The target is a sporulation protein from Eubacteriales.

Target sequence: MKDKLIDHVSDAAEMPKDVALKAPILTLTGRTELTIENYRGIQEYSELLIRVQTGSGEVRIKGKNLWIEYYTNLEMLIRGRIIAVEFKN

Starting nanobody, numbered sequentially along its chain: QLQLVETGGGLVKPGGSLRLSCVVSGFGEIFPRLAWVRQAPGKELEWVSSIDTIDGKTYYEDSVKGRFTISTDNAKNTLYLQMSSLKPEDTAVYYCARLRGPSVSGIGGVDHWGQGTQVTVSS

Every structure and binding outcome here is a prediction from a modeled interface, not a measurement.

## Mutant 1: D52I and I54M

With D52I and I54M, predicted binding weakened sharply against the starting design. In the binder's CDR2, Asp52 had hydrogen-bonded to target Tyr45, while Ile54 had nestled among target Leu5, Ile6, Tyr45, Ile68 and Tyr71. Isoleucine cannot replace that hydrogen bond, but the mutant had no reliable pose, and neither edit could be singled out.

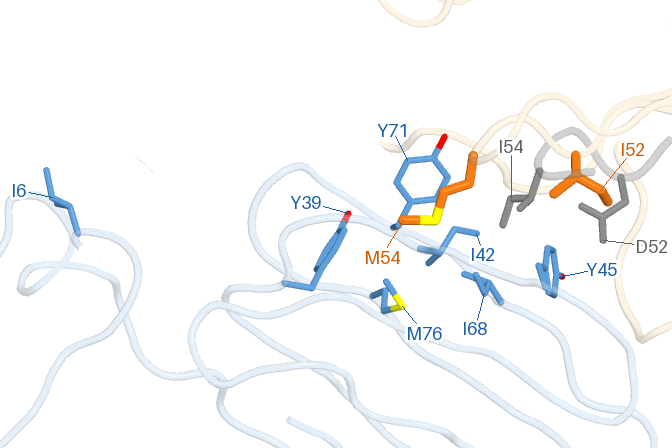
D52I and I54M near target Tyr45, Ile68 and Tyr71, with old side chains gray, new ones orange and target residues blue. Dashes in these pictures mark polar contacts in a single prediction; the text goes by what most predictions agree on, which may be fewer bonds.

## Mutant 2: D52R and D55S

When the binder took on D52R and D55S, its predicted engagement was severely impaired. Both CDR2 aspartates had rested against target Tyr45. The model could not place this mutant with confidence; a long, positive arginine may have fitted poorly where a short acid had accepted a hydrogen bond.

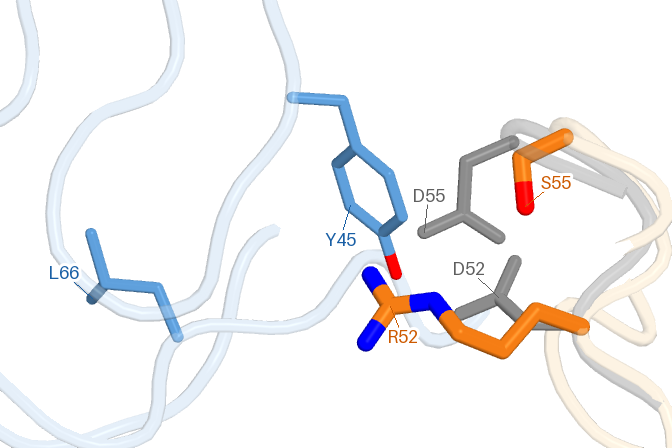
D52R and D55S laid onto the earlier pose, beside target Tyr45 and Leu66.

## Mutant 3: I30F and I54E

When I30F and I54E were modeled, the complex was greatly destabilized. Binder Ile30, in CDR1, had held target Tyr71 through packing and a backbone hydrogen bond. No dependable pose emerged, though burying a charge in the hydrophobic site of Ile54 was a plausible cost.

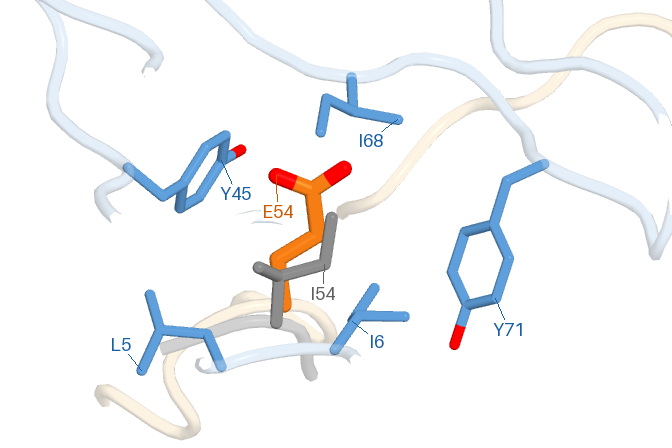
I54E laid onto the earlier pose, among target Leu5, Ile6, Tyr45, Ile68 and Tyr71.

## Mutant 4: G28D and P102G

In the G28D and P102G mutant, the binder's predicted hold was weaker. Position 28 in CDR1 still only grazed target Tyr71 and Thr72. In CDR3, Pro102 had lain against target Asn65 and Trp67, whereas glycine merely brushed Trp67 and Glu69. The binder shifted, and its Pro32 lost contact with target Ile68 and Tyr71, perhaps because the rigid ring at 102 had helped seat it.

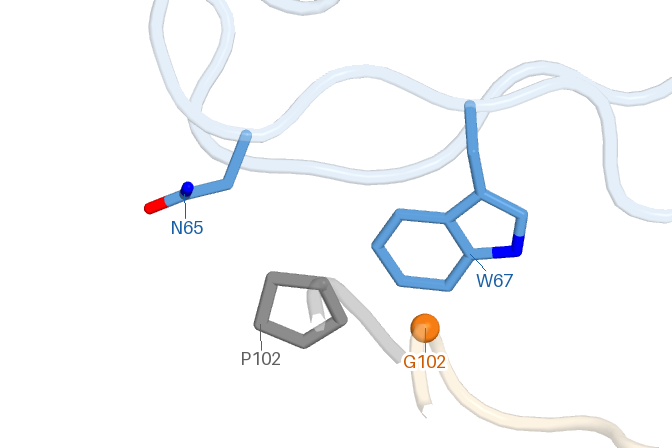
P102G beside target Asn65 and Trp67.

## Mutant 5: E29I and P102H

With E29I and P102H, computed binding fell steeply. Binder Glu29, in CDR1, had leaned on target Tyr70 and Thr72. Histidine may have been a poor substitute for compact proline against target Trp67, but the new pose was too uncertain to tell.

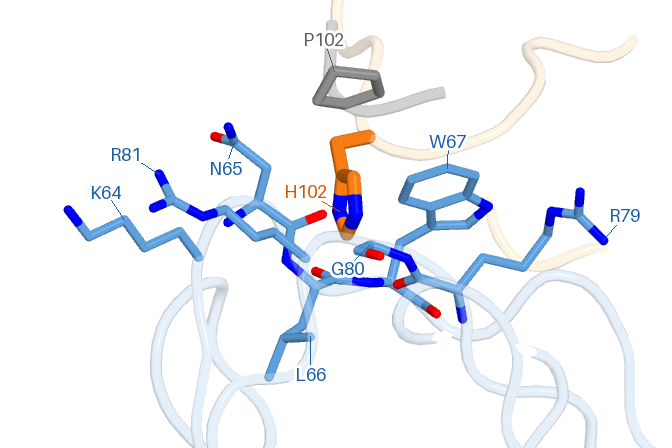
P102H laid onto the earlier pose, near target Asn65, Trp67 and Arg79.

## Mutant 6: R100S and S105T

Once the binder took on R100S and S105T, its predicted engagement was enhanced. Arg100, in CDR3, had formed a salt bridge with target Glu69 but sat near the positive target Arg79. Serine hydrogen-bonded to Glu69 instead, and binder Arg98 took over the salt bridge, although binder Asp111 now lay near that same acid.

Position 105 made no lasting contact before or after, so relief of repulsion at 100 was the likelier explanation. Both edits were carried forward.

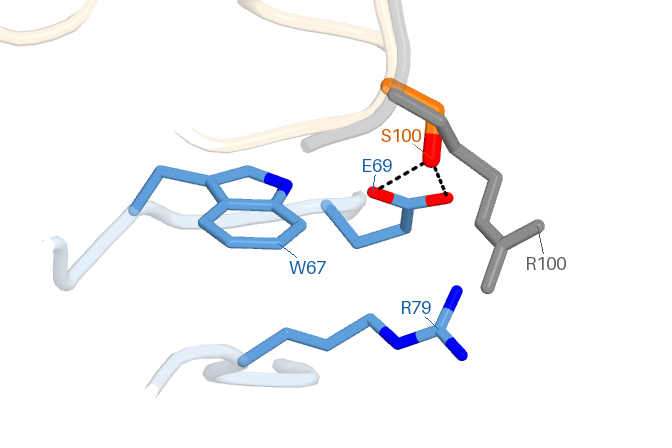
R100S beside target Trp67, Glu69 and Arg79.

## Mutant 7: E29N and P102Q

When E29N and P102Q were modeled, the complex was far less stable than with the best design so far. Binder Glu29 had contacted target Tyr70, and Pro102 had met target Asn65 and Trp67. No trustworthy pose remained; flexible, polar glutamine may have suited the tryptophan surface less than proline did.

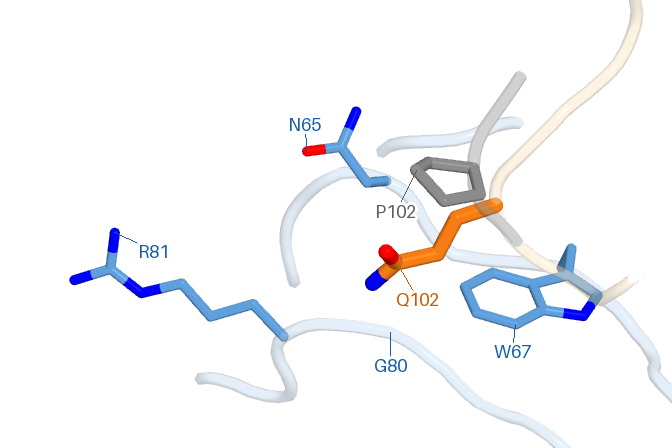
P102Q laid onto the earlier pose, near target Asn65 and Trp67.

## Mutant 8: I54V and P102A

In the I54V and P102A mutant, the predicted hold was much weaker. Binder Ile54 had reached target Ile42, Tyr45, Ile68 and Tyr71, while Pro102 had covered target Asn65 and Trp67. Both replacements were nonpolar but smaller, suggesting lost packing, though no reliable pose confirmed it.

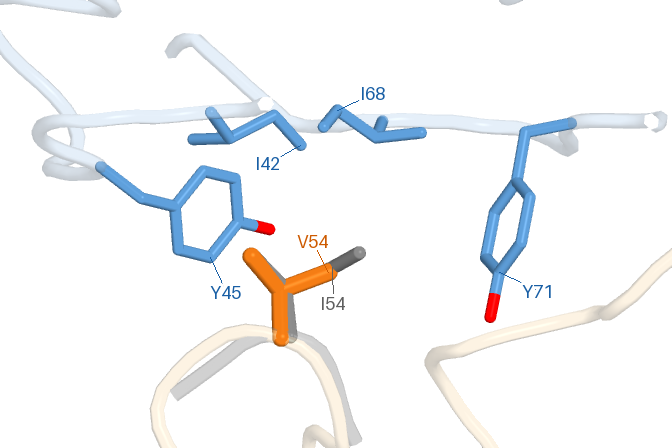
I54V laid onto the earlier pose, among target Ile42, Tyr45, Ile68 and Tyr71.

## Mutant 9: I30M and G101Y

With I30M and G101Y, predicted binding weakened greatly. Binder Ile30 had gripped target Tyr71, and Gly101 in CDR3 had skimmed target Trp67. A tyrosine might have crowded or reshaped that loop, but the binder's uncertain placement left the cause open.

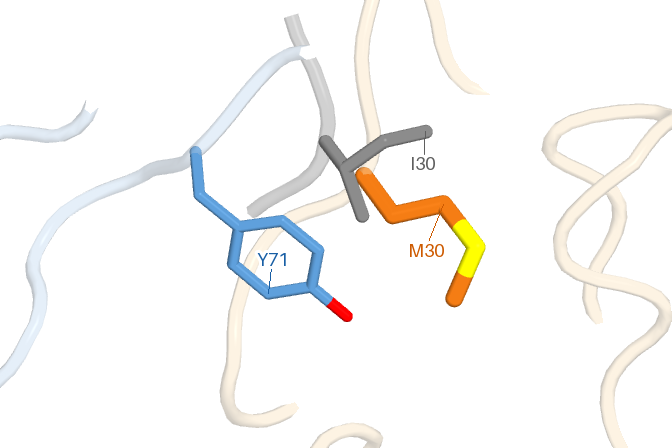
I30M beside target Tyr71.

## Mutant 10: I107L and G108E

After the binder took on I107L and G108E, its modeled engagement improved. Neither CDR3 position touched the target consistently before or after, so the contacts did not explain the gain. Both edits joined the best design so far.

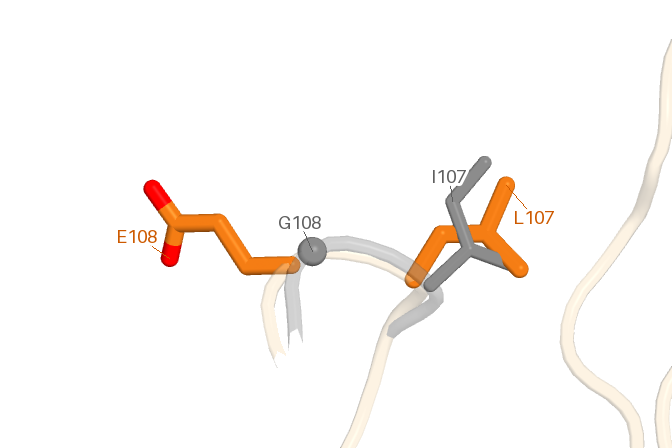
I107L and G108E, with the old binder laid onto the new pose and no target residue close enough to draw.

## Mutant 11: E29T and D111S

When E29T and D111S were modeled, the complex was stabilized. Binder Thr29 kept glutamate's packing against target Tyr70 and Thr72. In CDR3, Ser111 made no regular contact but removed the negative charge near target Glu69. Reduced repulsion was a reasonable explanation, though neither edit was tested alone. Both were kept.

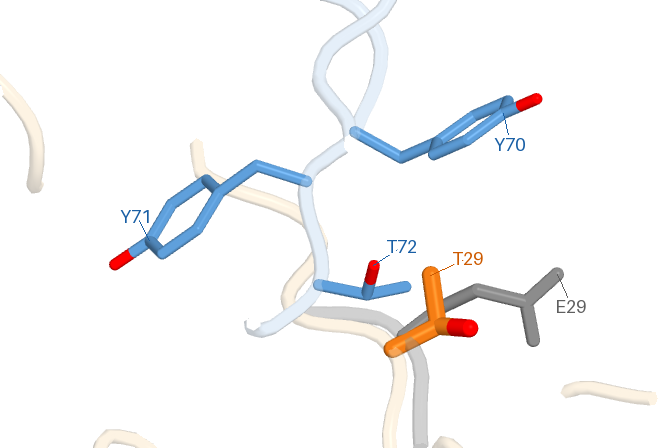
E29T beside target Tyr70, Tyr71 and Thr72.

## Mutant 12: G28Y and I54V

In the G28Y and I54V mutant, the predicted hold was weaker than in the best design so far. Binder Tyr28 touched the target as lightly as glycine had. Val54 retained target Tyr45 and Ile68 and gained Leu5 and a backbone hydrogen bond with Ile6, but lost Ile42 and Tyr71. Valine may have been too short to span the site.

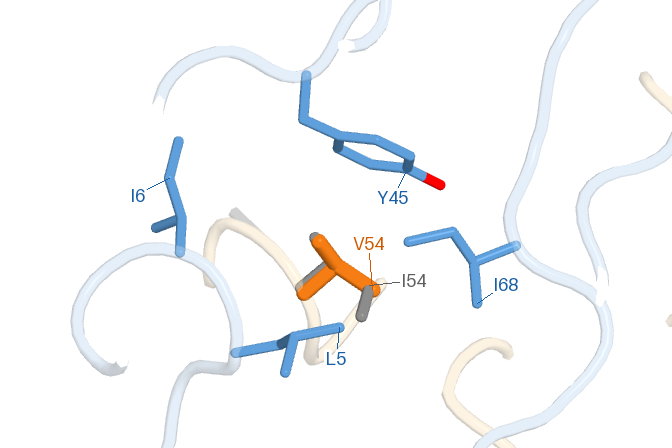
I54V near target Leu5, Ile6, Tyr45 and Ile68, with the old binder laid onto the new pose.

## Mutant 13: I54M and G101Y

With I54M and G101Y, computed binding dropped sharply. Binder Met54 traded target Ile42 and Tyr71 for Leu5. Tyr101 hydrogen-bonded to target Glu47 and Asn65 and pressed against both and Trp67, while neighboring Pro102 lost its packing. The new contacts apparently did not repay those lost.

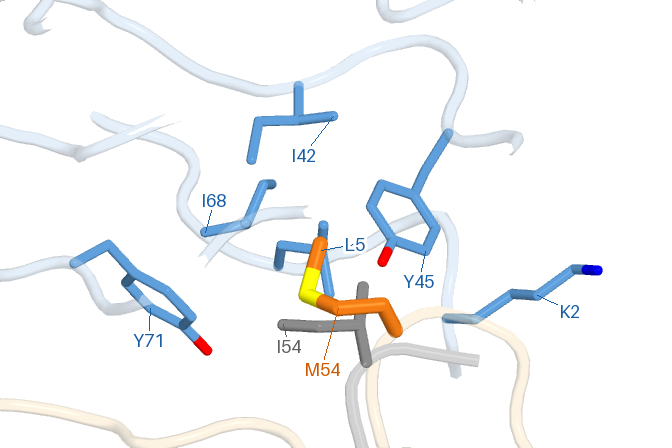
I54M among target Leu5, Ile42, Tyr45, Ile68 and Tyr71.

## Mutant 14: T29I and S100I

When the binder took on T29I and S100I, its predicted engagement was impaired. Ile29 kept the contacts with target Tyr70 and Thr72, but Ile100 could not supply serine's hydrogen bond to target Glu69, a likely contributor. Binder Ile54 also exchanged target Ile42 for Ile6.

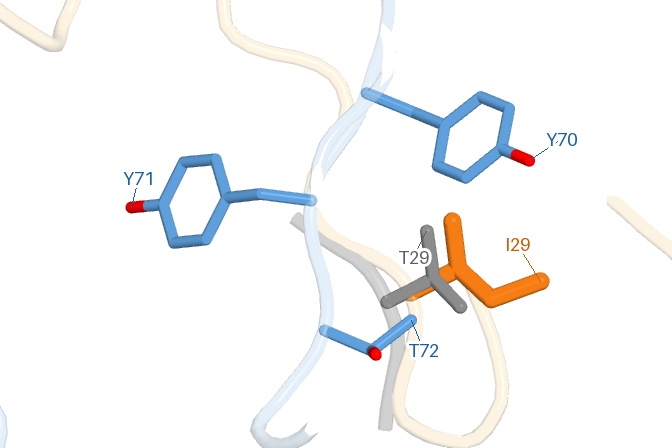
T29I beside target Tyr70, Tyr71 and Thr72, with the old binder laid onto the new pose.

## Mutant 15: D55E and G101V

When D55E and G101V were modeled, the complex was strongly destabilized. Binder Glu55 still met target Tyr45 and Val101 only grazed target Trp67, while Ile54 lost target Ile42. These small changes did not explain so large a drop; the loop may have needed glycine's backbone freedom.

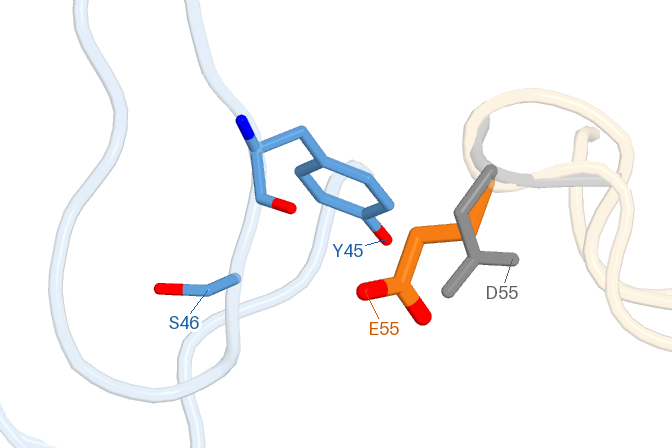
D55E beside target Tyr45 and Ser46, with the old binder laid onto the new pose.

## Mutant 16: G28R and I30L

In the G28R and I30L mutant, the predicted hold was far weaker. Binder Arg28 stayed peripheral, while Leu30 kept both interactions with target Tyr71 and added Ala12 and Ala13. Binder Thr53 and Ile54 gained backbone hydrogen bonds to target His8, and Ile54 reached target Val9. The contacts gave no clear reason for the loss.

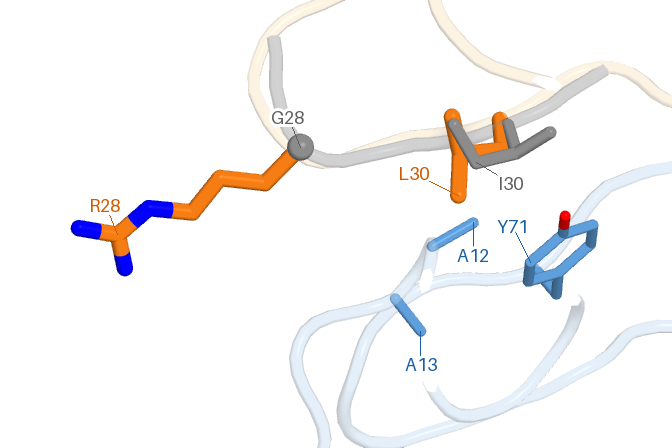
I30L and G28R near target Ala12, Ala13 and Tyr71, with the old binder laid onto the new pose.

## Mutant 17: I30M and I54F

With I30M and I54F, predicted binding weakened severely. Both binder positions kept their partners, and only the contact between binder Pro102 and target Asn65 disappeared. Isoleucine's branched shape may have fitted better at either site, although the contacts could not establish that.

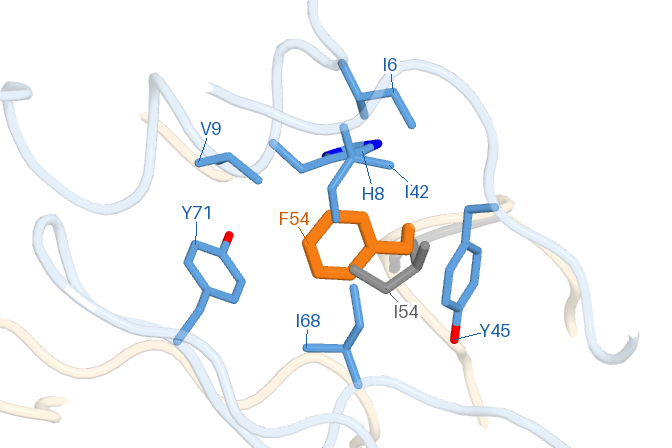
I54F among target Ile42, Tyr45, Ile68 and Tyr71, with the old binder laid onto the new pose.

## The resulting design

The best design overall was mutant 11, carrying E29T, R100S, S105T, I107L, G108E and D111S. It was predicted to bind far better than the start, with a confidently modeled interface.

Final sequence: QLQLVETGGGLVKPGGSLRLSCVVSGFGTIFPRLAWVRQAPGKELEWVSSIDTIDGKTYYEDSVKGRFTISTDNAKNTLYLQMSSLKPEDTAVYYCARLSGPSVTGLEGVSHWGQGTQVTVSS

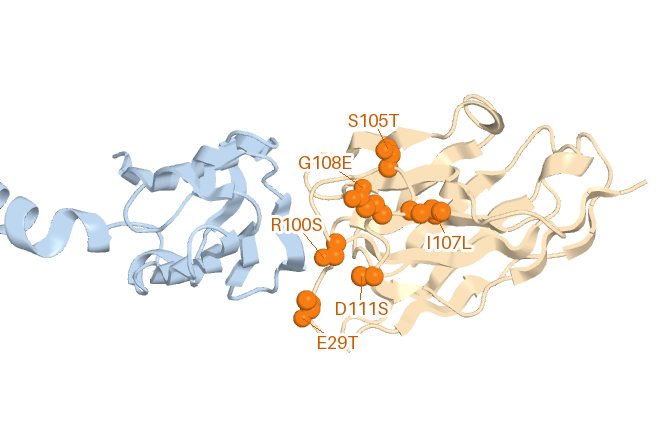
The whole final complex, with the target pale blue, the binder pale orange and side chains that differ from the start as orange spheres.

The predictions favored compact side chains against the target's aromatic strands. In the binder's CDR1, Thr29, Ile30, Phe31 and Pro32 covered target Ile68 and Tyr70 through Thr72, while Arg33 met Trp67. In CDR2, Ile54 filled the site formed by target Ile42, Tyr45, Ile68 and Tyr71, with the short acids Asp52 and Asp55 against Tyr45. In CDR3, Pro102 lay on target Asn65 and Trp67.

Around target Glu69, they favored a salt bridge from binder Arg98, a small hydrogen-bond donor at 100 and a neutral residue at 111, avoiding like charges near target Glu69 and Arg79. They disfavored every mutant that replaced binder Ile30, Asp52, Ile54, Asp55 or Pro102, or enlarged Gly28 or Gly101, even when new contacts appeared. Because edits came in pairs, those positions were not individually proven essential, but the predictions supported preserving that core and tuning the charges around it.